Student: The target is an OmpA family protein from Xanthomonadaceae, possibly a single domain of it.

Target sequence: MLPVNGWLGGDGVVSASAVSAAHAPASTVDDRLAKVYFDVGSAVVPADASTRLSAVLGRLHTDPASRASVSGFHDRSGDAAFNQELSKQRAQAIAQWLLVNGVSEDRIALEKPVETTGDGDPMEARRVEVQVR

Starting binder: SRLEEFLEIIRNLKGPGILKVRRVRDRLIVALEGEEKIYPLKLEVKSEKDVEEYKRIFEEAVKENPNVEVRFNL

Folding the sequences together gives this model.
Amino acid sequence: MLPVNGWLGGDGVVSASAVSAAHAPASTVDDRLAKVYFDVGSAVVPADASTRLSAVLGRLHTDPASRASVSGFHDRSGDAAFNQELSKQRAQAIAQWLLVNGVSEDRIALEKPVETTGDGDPMEARRVEVQVR
Amino acid sequence: SRLEEFLEIIRNLKGPGILKVRRVRDRLIVALEGEEKIYPLKLEVKSEKDVEEYKRIFEEAVKENPNVEVRFNL
Repeated sequence: MLPVNGWLGGDGVVSASAVSAAHAPASTVDDRLAKVYFDVGSAVVPADASTRLSAVLGRLHTDPASRASVSGFHDRSGDAAFNQELSKQRAQAIAQWLLVNGVSEDRIALEKPVETTGDGDPMEARRVEVQVR
Repeated sequence: SRLEEFLEIIRNLKGPGILKVRRVRDRLIVALEGEEKIYPLKLEVKSEKDVEEYKRIFEEAVKENPNVEVRFNL
């Protein structure tokens, strides 16, 4: 079970520029941080990842000196080893998506899994963040 | 095999999909973007002959399903 994004007119490829220009009087599109949310117990990349990652992907392409830090998140509940491995697999899947979309391997850093505070929305423990530096 | 399972996903995808194939050194990095999920595959390539053979294999699978477009960056 594997995700895809089409950069030649496929689903979700141009969302960042349209969002920032047309719809919010004071808001900006963040091209330095993206969050992708996964289903419970799954490392399968959801199709909306392409939309959520489009701005950071655009920044990575327009600024060749920039780098992507990819971090998976987990909470303290349940089996710690399983949760850490799952968050790592999710981050690896997002890194592979960046690779297929033209980001050089040496510009992608897989970070150690990050433990959430445990007080927020459980969905936050099922995310991967891509931070452009 | 992982490849045979992936080819069946291409052939049977019900909605629109985009198959991306990028060569990175001695690997092909592959993703099939469907409407709900993105399907990854990574293949080892040992020669240019392997690259041409995989290209042909993916082209044939995509021909069997008009829902899927393929994009190569080799």

Tutor: All structures and binding effects here are computed with a model, and none is measured.

Student: The first trial puts tyrosine in place of both Phe6 and Lys20 in the binder. Phe6, in the first helix, has no stable target contact, while Lys20, on the first strand, hydrogen-bonds to target Asn101. What happens?

Tutor: The variant ranks far worse, and the model cannot place it reliably. A bulky ring may be a poor replacement for the flexible lysine, but either substitution could be responsible. The starting design remains the reference for comparison.

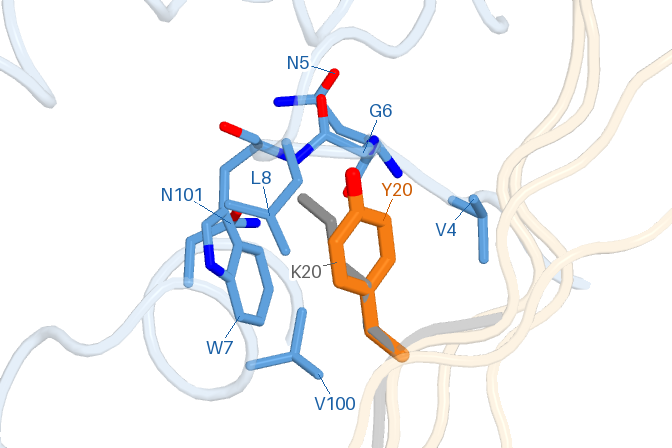
Tyrosine (orange) in place of Lys20 (gray), overlaid on the earlier pose, with target residues in blue, including Val100 and Asn101. Throughout, dashed lines are the polar contacts of just the one model drawn; a bond that most other predictions lack is treated as absent in the text.

Student: What about alanine in place of binder Glu36, a loop residue whose backbone hydrogen-bonds to that of target Ala47?

Tutor: That is predicted to be strongly deleterious, leaving no dependable pose. Alanine has the same backbone groups, so the bond alone doesn't explain the loss. The side chain may influence how the loop sits.

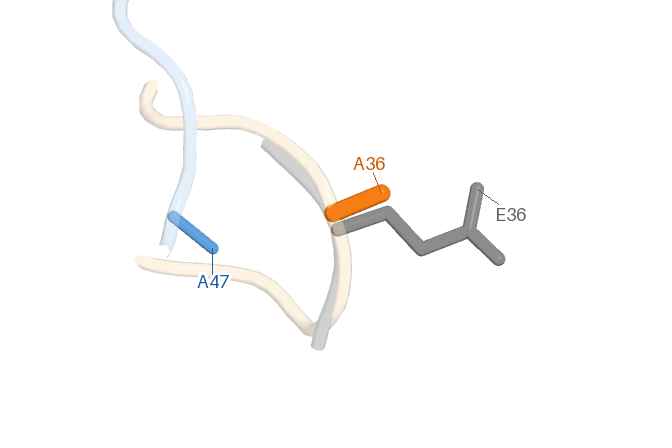
Alanine in place of Glu36, with target Ala47.

Student: And arginine in place of that Glu36, with leucine in place of binder Ile18, which makes no lasting target contact from the first strand?

Tutor: The pair is far inferior by the score. The binder shifts, Arg36 only grazes target Ala47 without the backbone bond, and Leu18 still has no steady partner. Reversing the charge might unsettle the loop, though the two effects can't be separated.

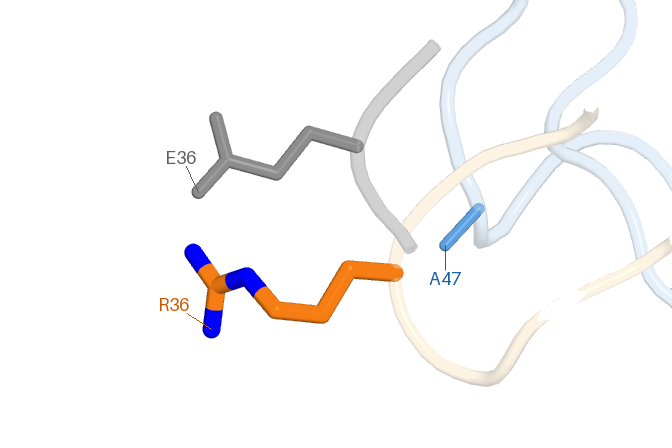
Arginine in place of Glu36, with target Ala47.

Student: Binder Glu33, on the second strand, just brushes target Ser50. How does leucine fare in its place?

Tutor: The modelled interaction gets much weaker, and the binder's position becomes uncertain. So faint a contact hardly explains that, but leucine gives up both charge and hydrogen bonding, which this spot may need.

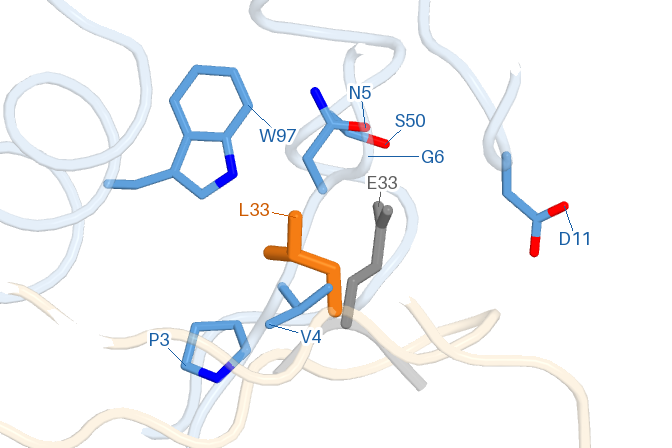
Leucine in place of Glu33, overlaid on the earlier pose, near target Ser50 and Trp97.

Student: Next come glutamine in place of binder Phe6 and lysine in place of Arg22. That first-strand arginine hydrogen-bonds to the backbone of target Leu99 and Val103 and rests against Val100 and Gly102.

Tutor: This ranks far worse, with no trustworthy pose. Lysine keeps the charge but offers fewer hydrogen-bonding options, and losing Phe6 could disturb the binder's own fold. Neither can be singled out.

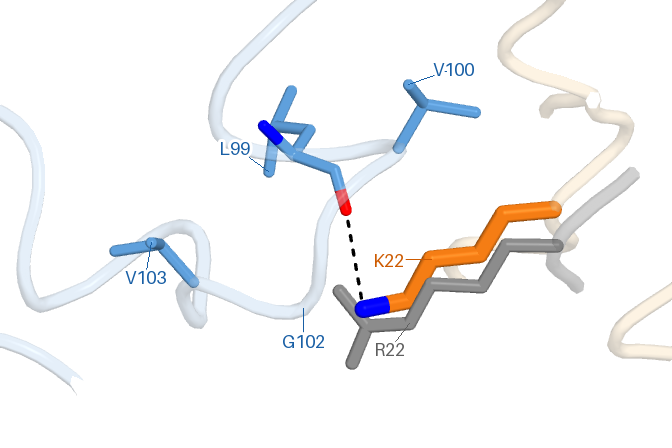
Lysine in place of Arg22, with target Leu99, Val100, Gly102 and Val103.

Student: What does glutamate do in place of binder Lys42, which lightly touches target Gln96 from the third strand?

Tutor: It is superior by the score and becomes the reference. The pose shifts, yet Glu42 has no steady target contact, so no direct bond explains the gain. The change in charge may favor the new placement.

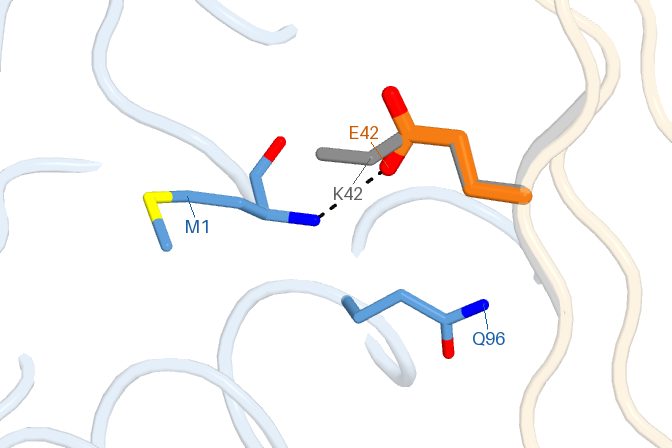
Glutamate in place of Lys42, with target Met1 and Gln96.

Student: On that design, take isoleucine in place of Arg22, which still bonds to the target backbone, and serine in place of Glu35, a loop residue skimming target Ala47.

Tutor: Together they are predicted to be strongly deleterious. Ile22 lies against target Leu99 and Val100, Ser35 still skims Ala47, and binder Val24 gains contact with target Glu105. Arginine's hydrogen bonds are gone, but the serine could also be the cause.

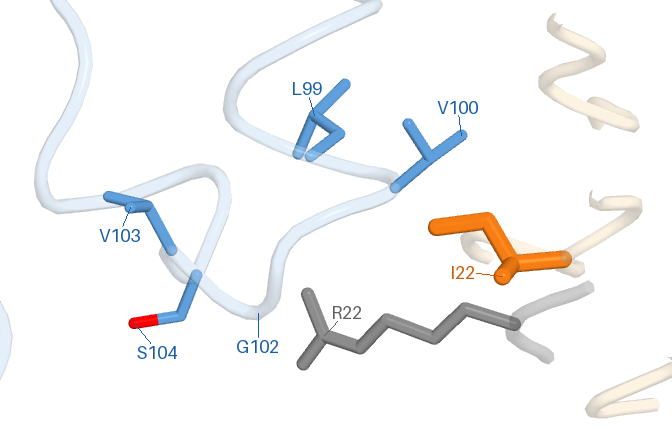
Isoleucine in place of Arg22, with target Leu99, Val100, Gly102 and Val103.

Student: How about glutamine in place of binder Glu36, whose backbone still pairs with target Ala47?

Tutor: It ranks worse, so glutamate stays. The backbone bond survives, and the contacts don't explain the drop. Since the two side chains are similar in size, the negative charge may help in this design.

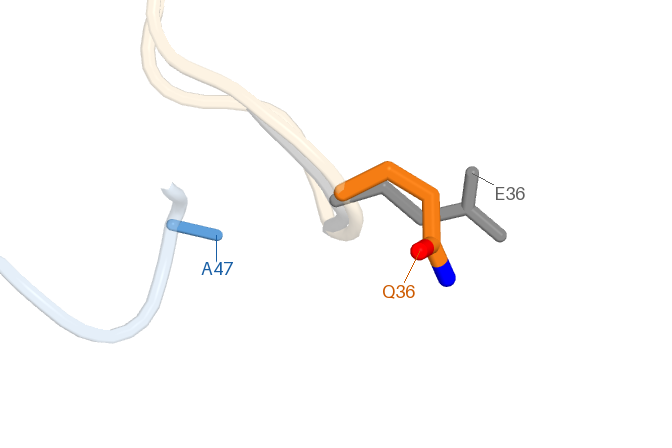
Glutamine in place of Glu36, with target Ala47.

Student: And proline alone in place of binder Glu35, with its marginal contact to target Ala47?

Tutor: The modelled interaction gets stronger, and this is the new reference. Pro35 touches Ala47 just as lightly. Proline restricts the backbone, so it may hold the loop in a shape that suits the target.

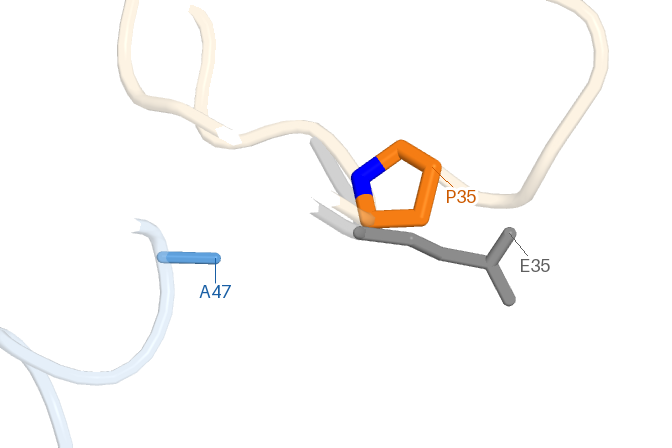
Proline in place of Glu35, with target Ala47.

Student: Now there is alanine in place of binder Lys37, which leans on target Val44 from the loop, and isoleucine in place of Pro40, which grazes target Gln96 from the third strand.

Tutor: The pair ranks better, and both are carried forward. Ala37 only brushes target Val44 through Ala47, whereas Ile40 packs against target Ala93, Gln96 and Trp97. Binder Glu42 now hydrogen-bonds to target Gln96, and binder Val24 meets target Leu99. Arg22 trades its bonds to the target backbone at Leu99 and Val103 for one at Val100, and Glu36 loses its backbone bond to Ala47. Isoleucine suits a strand and covers this helical surface, a plausible source of the gain, although neither substitution is tested alone.

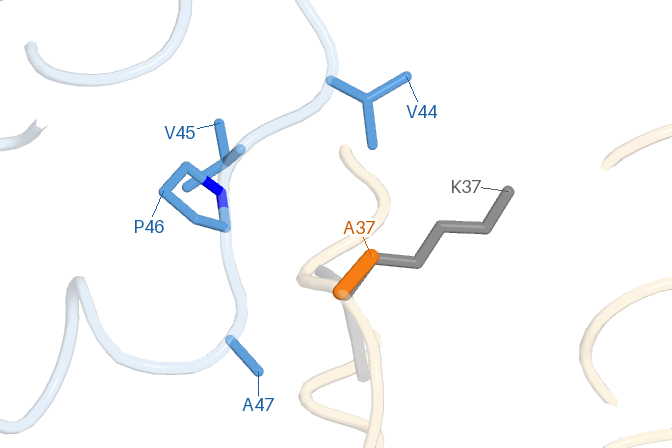
Alanine in place of Lys37, with target Val44, Val45, Pro46 and Ala47.

Student: What if leucine goes in place of that Ile40, which sits on target Ala93, Gln96 and Trp97?

Tutor: It is predicted to be neutral, so the reference keeps isoleucine. Leu40 retains Ala93 and Gln96 and exchanges Trp97 for target Val45, while binder Val24 loses target Leu99. The patch seems to accept either shape of hydrophobic side chain.

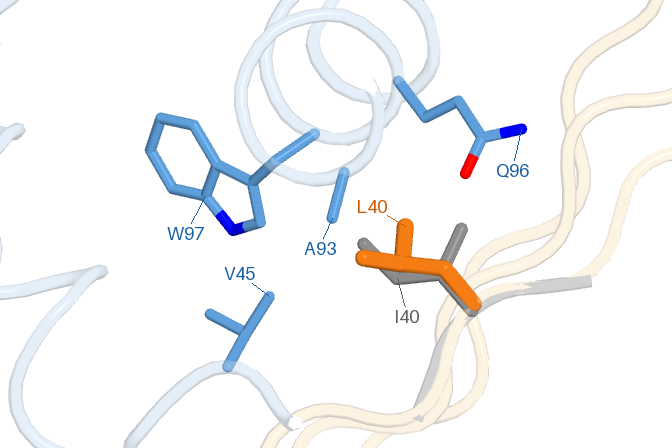
Leucine in place of Ile40, with target Val45, Ala93, Gln96 and Trp97.

Student: Binder Ile38, on the third strand, pairs its backbone with target Val45 and packs against both Val45 and Trp97. What about threonine in its place?

Tutor: That is inferior by the score. Thr38 keeps both contacts with Val45 but loses Trp97. Binder Glu33 also loses a hydrogen bond it makes to Trp97 in the reference, and Ile40 leaves target Ala93, though binder Ile29 gains target Leu99. Threonine is probably too small and polar to cover the tryptophan ring.

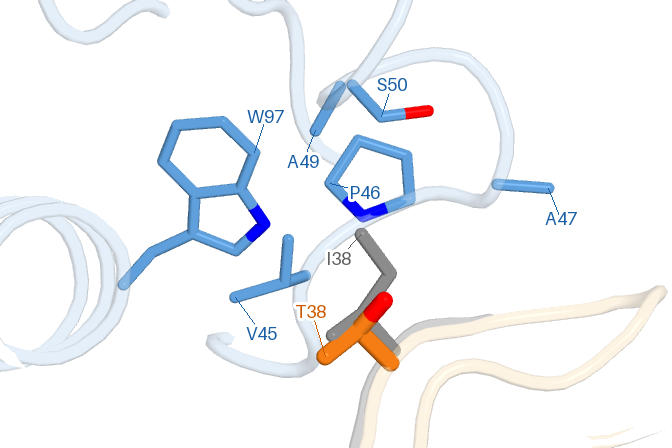
Threonine in place of Ile38, with target Val45, Ala47 and Trp97.

Student: Binder Glu36 now makes only glancing contact with target Ala47. How does glutamine in its place fare on this reference?

Tutor: It ranks about the same and isn't adopted. Gln36 has the same glancing contact. The earlier penalty has gone, perhaps because the remodelled loop relies less on this residue, so a substitution's effect can depend on its neighbors.

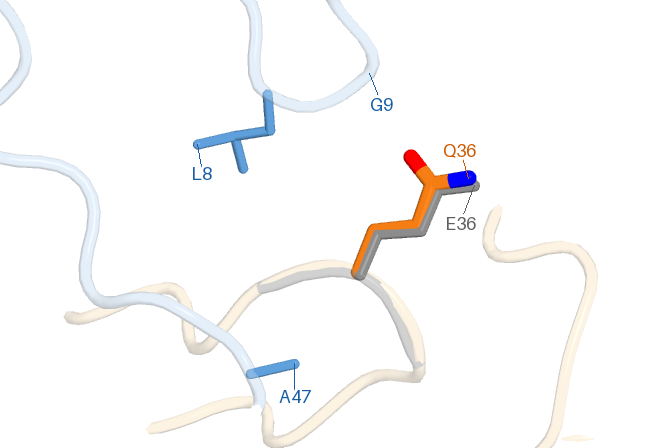
Glutamine in place of Glu36, with the earlier binder overlaid on the new pose, near target Leu8, Gly9 and Ala47.

Student: And aspartate in place of binder Glu42, which hydrogen-bonds to target Gln96?

Tutor: The modelled interaction is essentially unchanged, and Glu42 stays. Asp42 makes the same bond, suggesting that either length of acidic side chain can reach the glutamine.

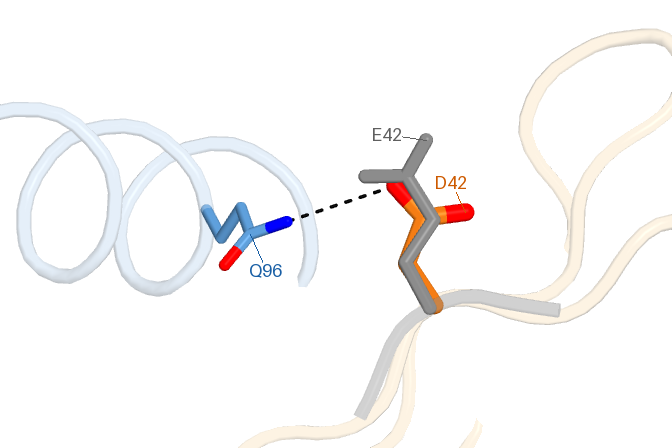
Aspartate in place of Glu42, with target Gln96.

Student: What about alanine in place of binder Arg22, which bonds to the backbone of target Val100 and lies against Val100 and Gly102?

Tutor: This is predicted to be neutral, leaving the reference as it is. Ala22 keeps only the packing on Val100. Arginine's hydrogen bond appears dispensable here, which cautions against blaming the earlier losses on such bonds alone.

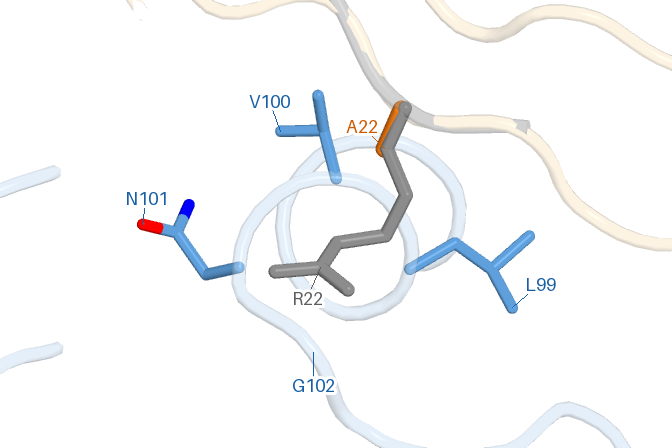
Alanine in place of Arg22, with target Leu99, Val100, Asn101 and Gly102.

Student: Then take leucine in place of that same Arg22, plus phenylalanine in place of Ile38, the binder residue against target Val45 and Trp97.

Tutor: The combination ranks far worse. Leu22 touches only target Leu99, while Phe38 keeps isoleucine's contacts and adds target Ala47. Binder Lys20 swaps its bond to target Asn101 for packing on Val100, and binder Val24 moves from target Leu99 to Glu105. Glu36 regains its backbone bond to Ala47, but Glu33 loses its bond to Trp97. The larger ring may push the interface out of alignment, though leucine could contribute too.

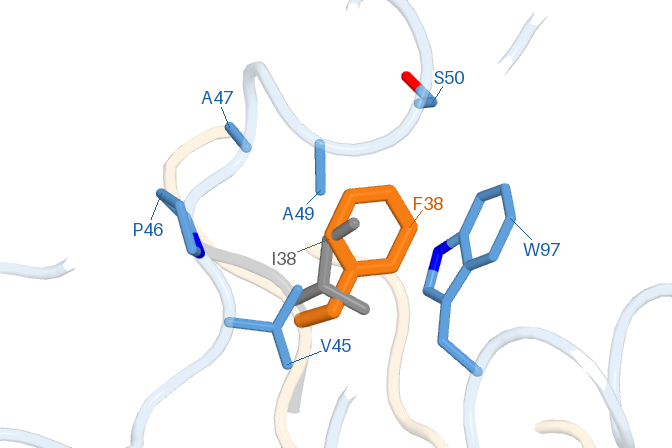
Phenylalanine in place of Ile38, with target Val45, Ala47, Ser50 and Trp97.

Student: Which design is best overall?

Tutor: The one with proline in place of Glu35, alanine in place of Lys37, isoleucine in place of Pro40 and glutamate in place of Lys42. It ranks far better than the start, and its interface is predicted with confidence.

Final binder: SRLEEFLEIIRNLKGPGILKVRRVRDRLIVALEGPEAIYILELEVKSEKDVEEYKRIFEEAVKENPNVEVRFNL

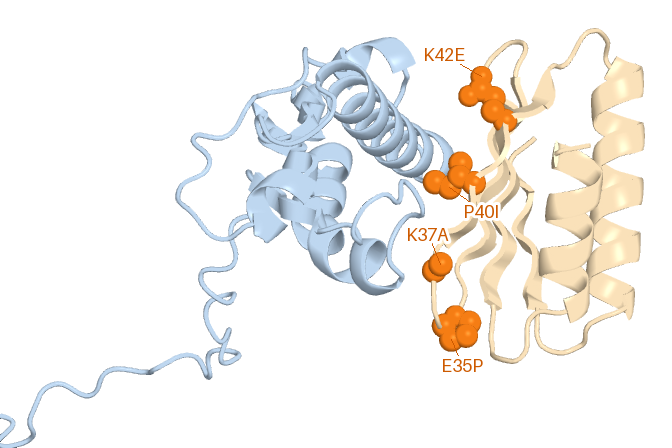
The final complex, with the target pale blue, the binder pale orange and the side chains that differ from the start as orange spheres.

Student: So what does this target want from a binder?

Tutor: The predictions favor a sheet that lays hydrophobic side chains across the target helix from Ala93 to Asn101. Binder Ile38 covers Trp97 and pairs its backbone with target Val45, and isoleucine or leucine at binder position 40 covers Ala93 and Gln96. Binder Val24, Ile29 and Ala31 add packing around target Leu99 and Val100, though they are never varied.

Polar contacts surround this patch: binder Lys20 with target Asn101, Glu33 with Trp97, an acidic residue at 42 with Gln96, and an untested salt bridge from binder Arg27 to target Glu105. The binder's loop is favored with proline at 35, and position 22 accepts arginine or alanine.

The predictions argue against threonine at 38 and, at least in the starting design, leucine at 33 or alanine at 36. Tyrosine at 20, phenylalanine at 38, arginine at 36, and lysine, isoleucine or leucine at 22 also call for caution, although each ranks poorly only alongside another substitution.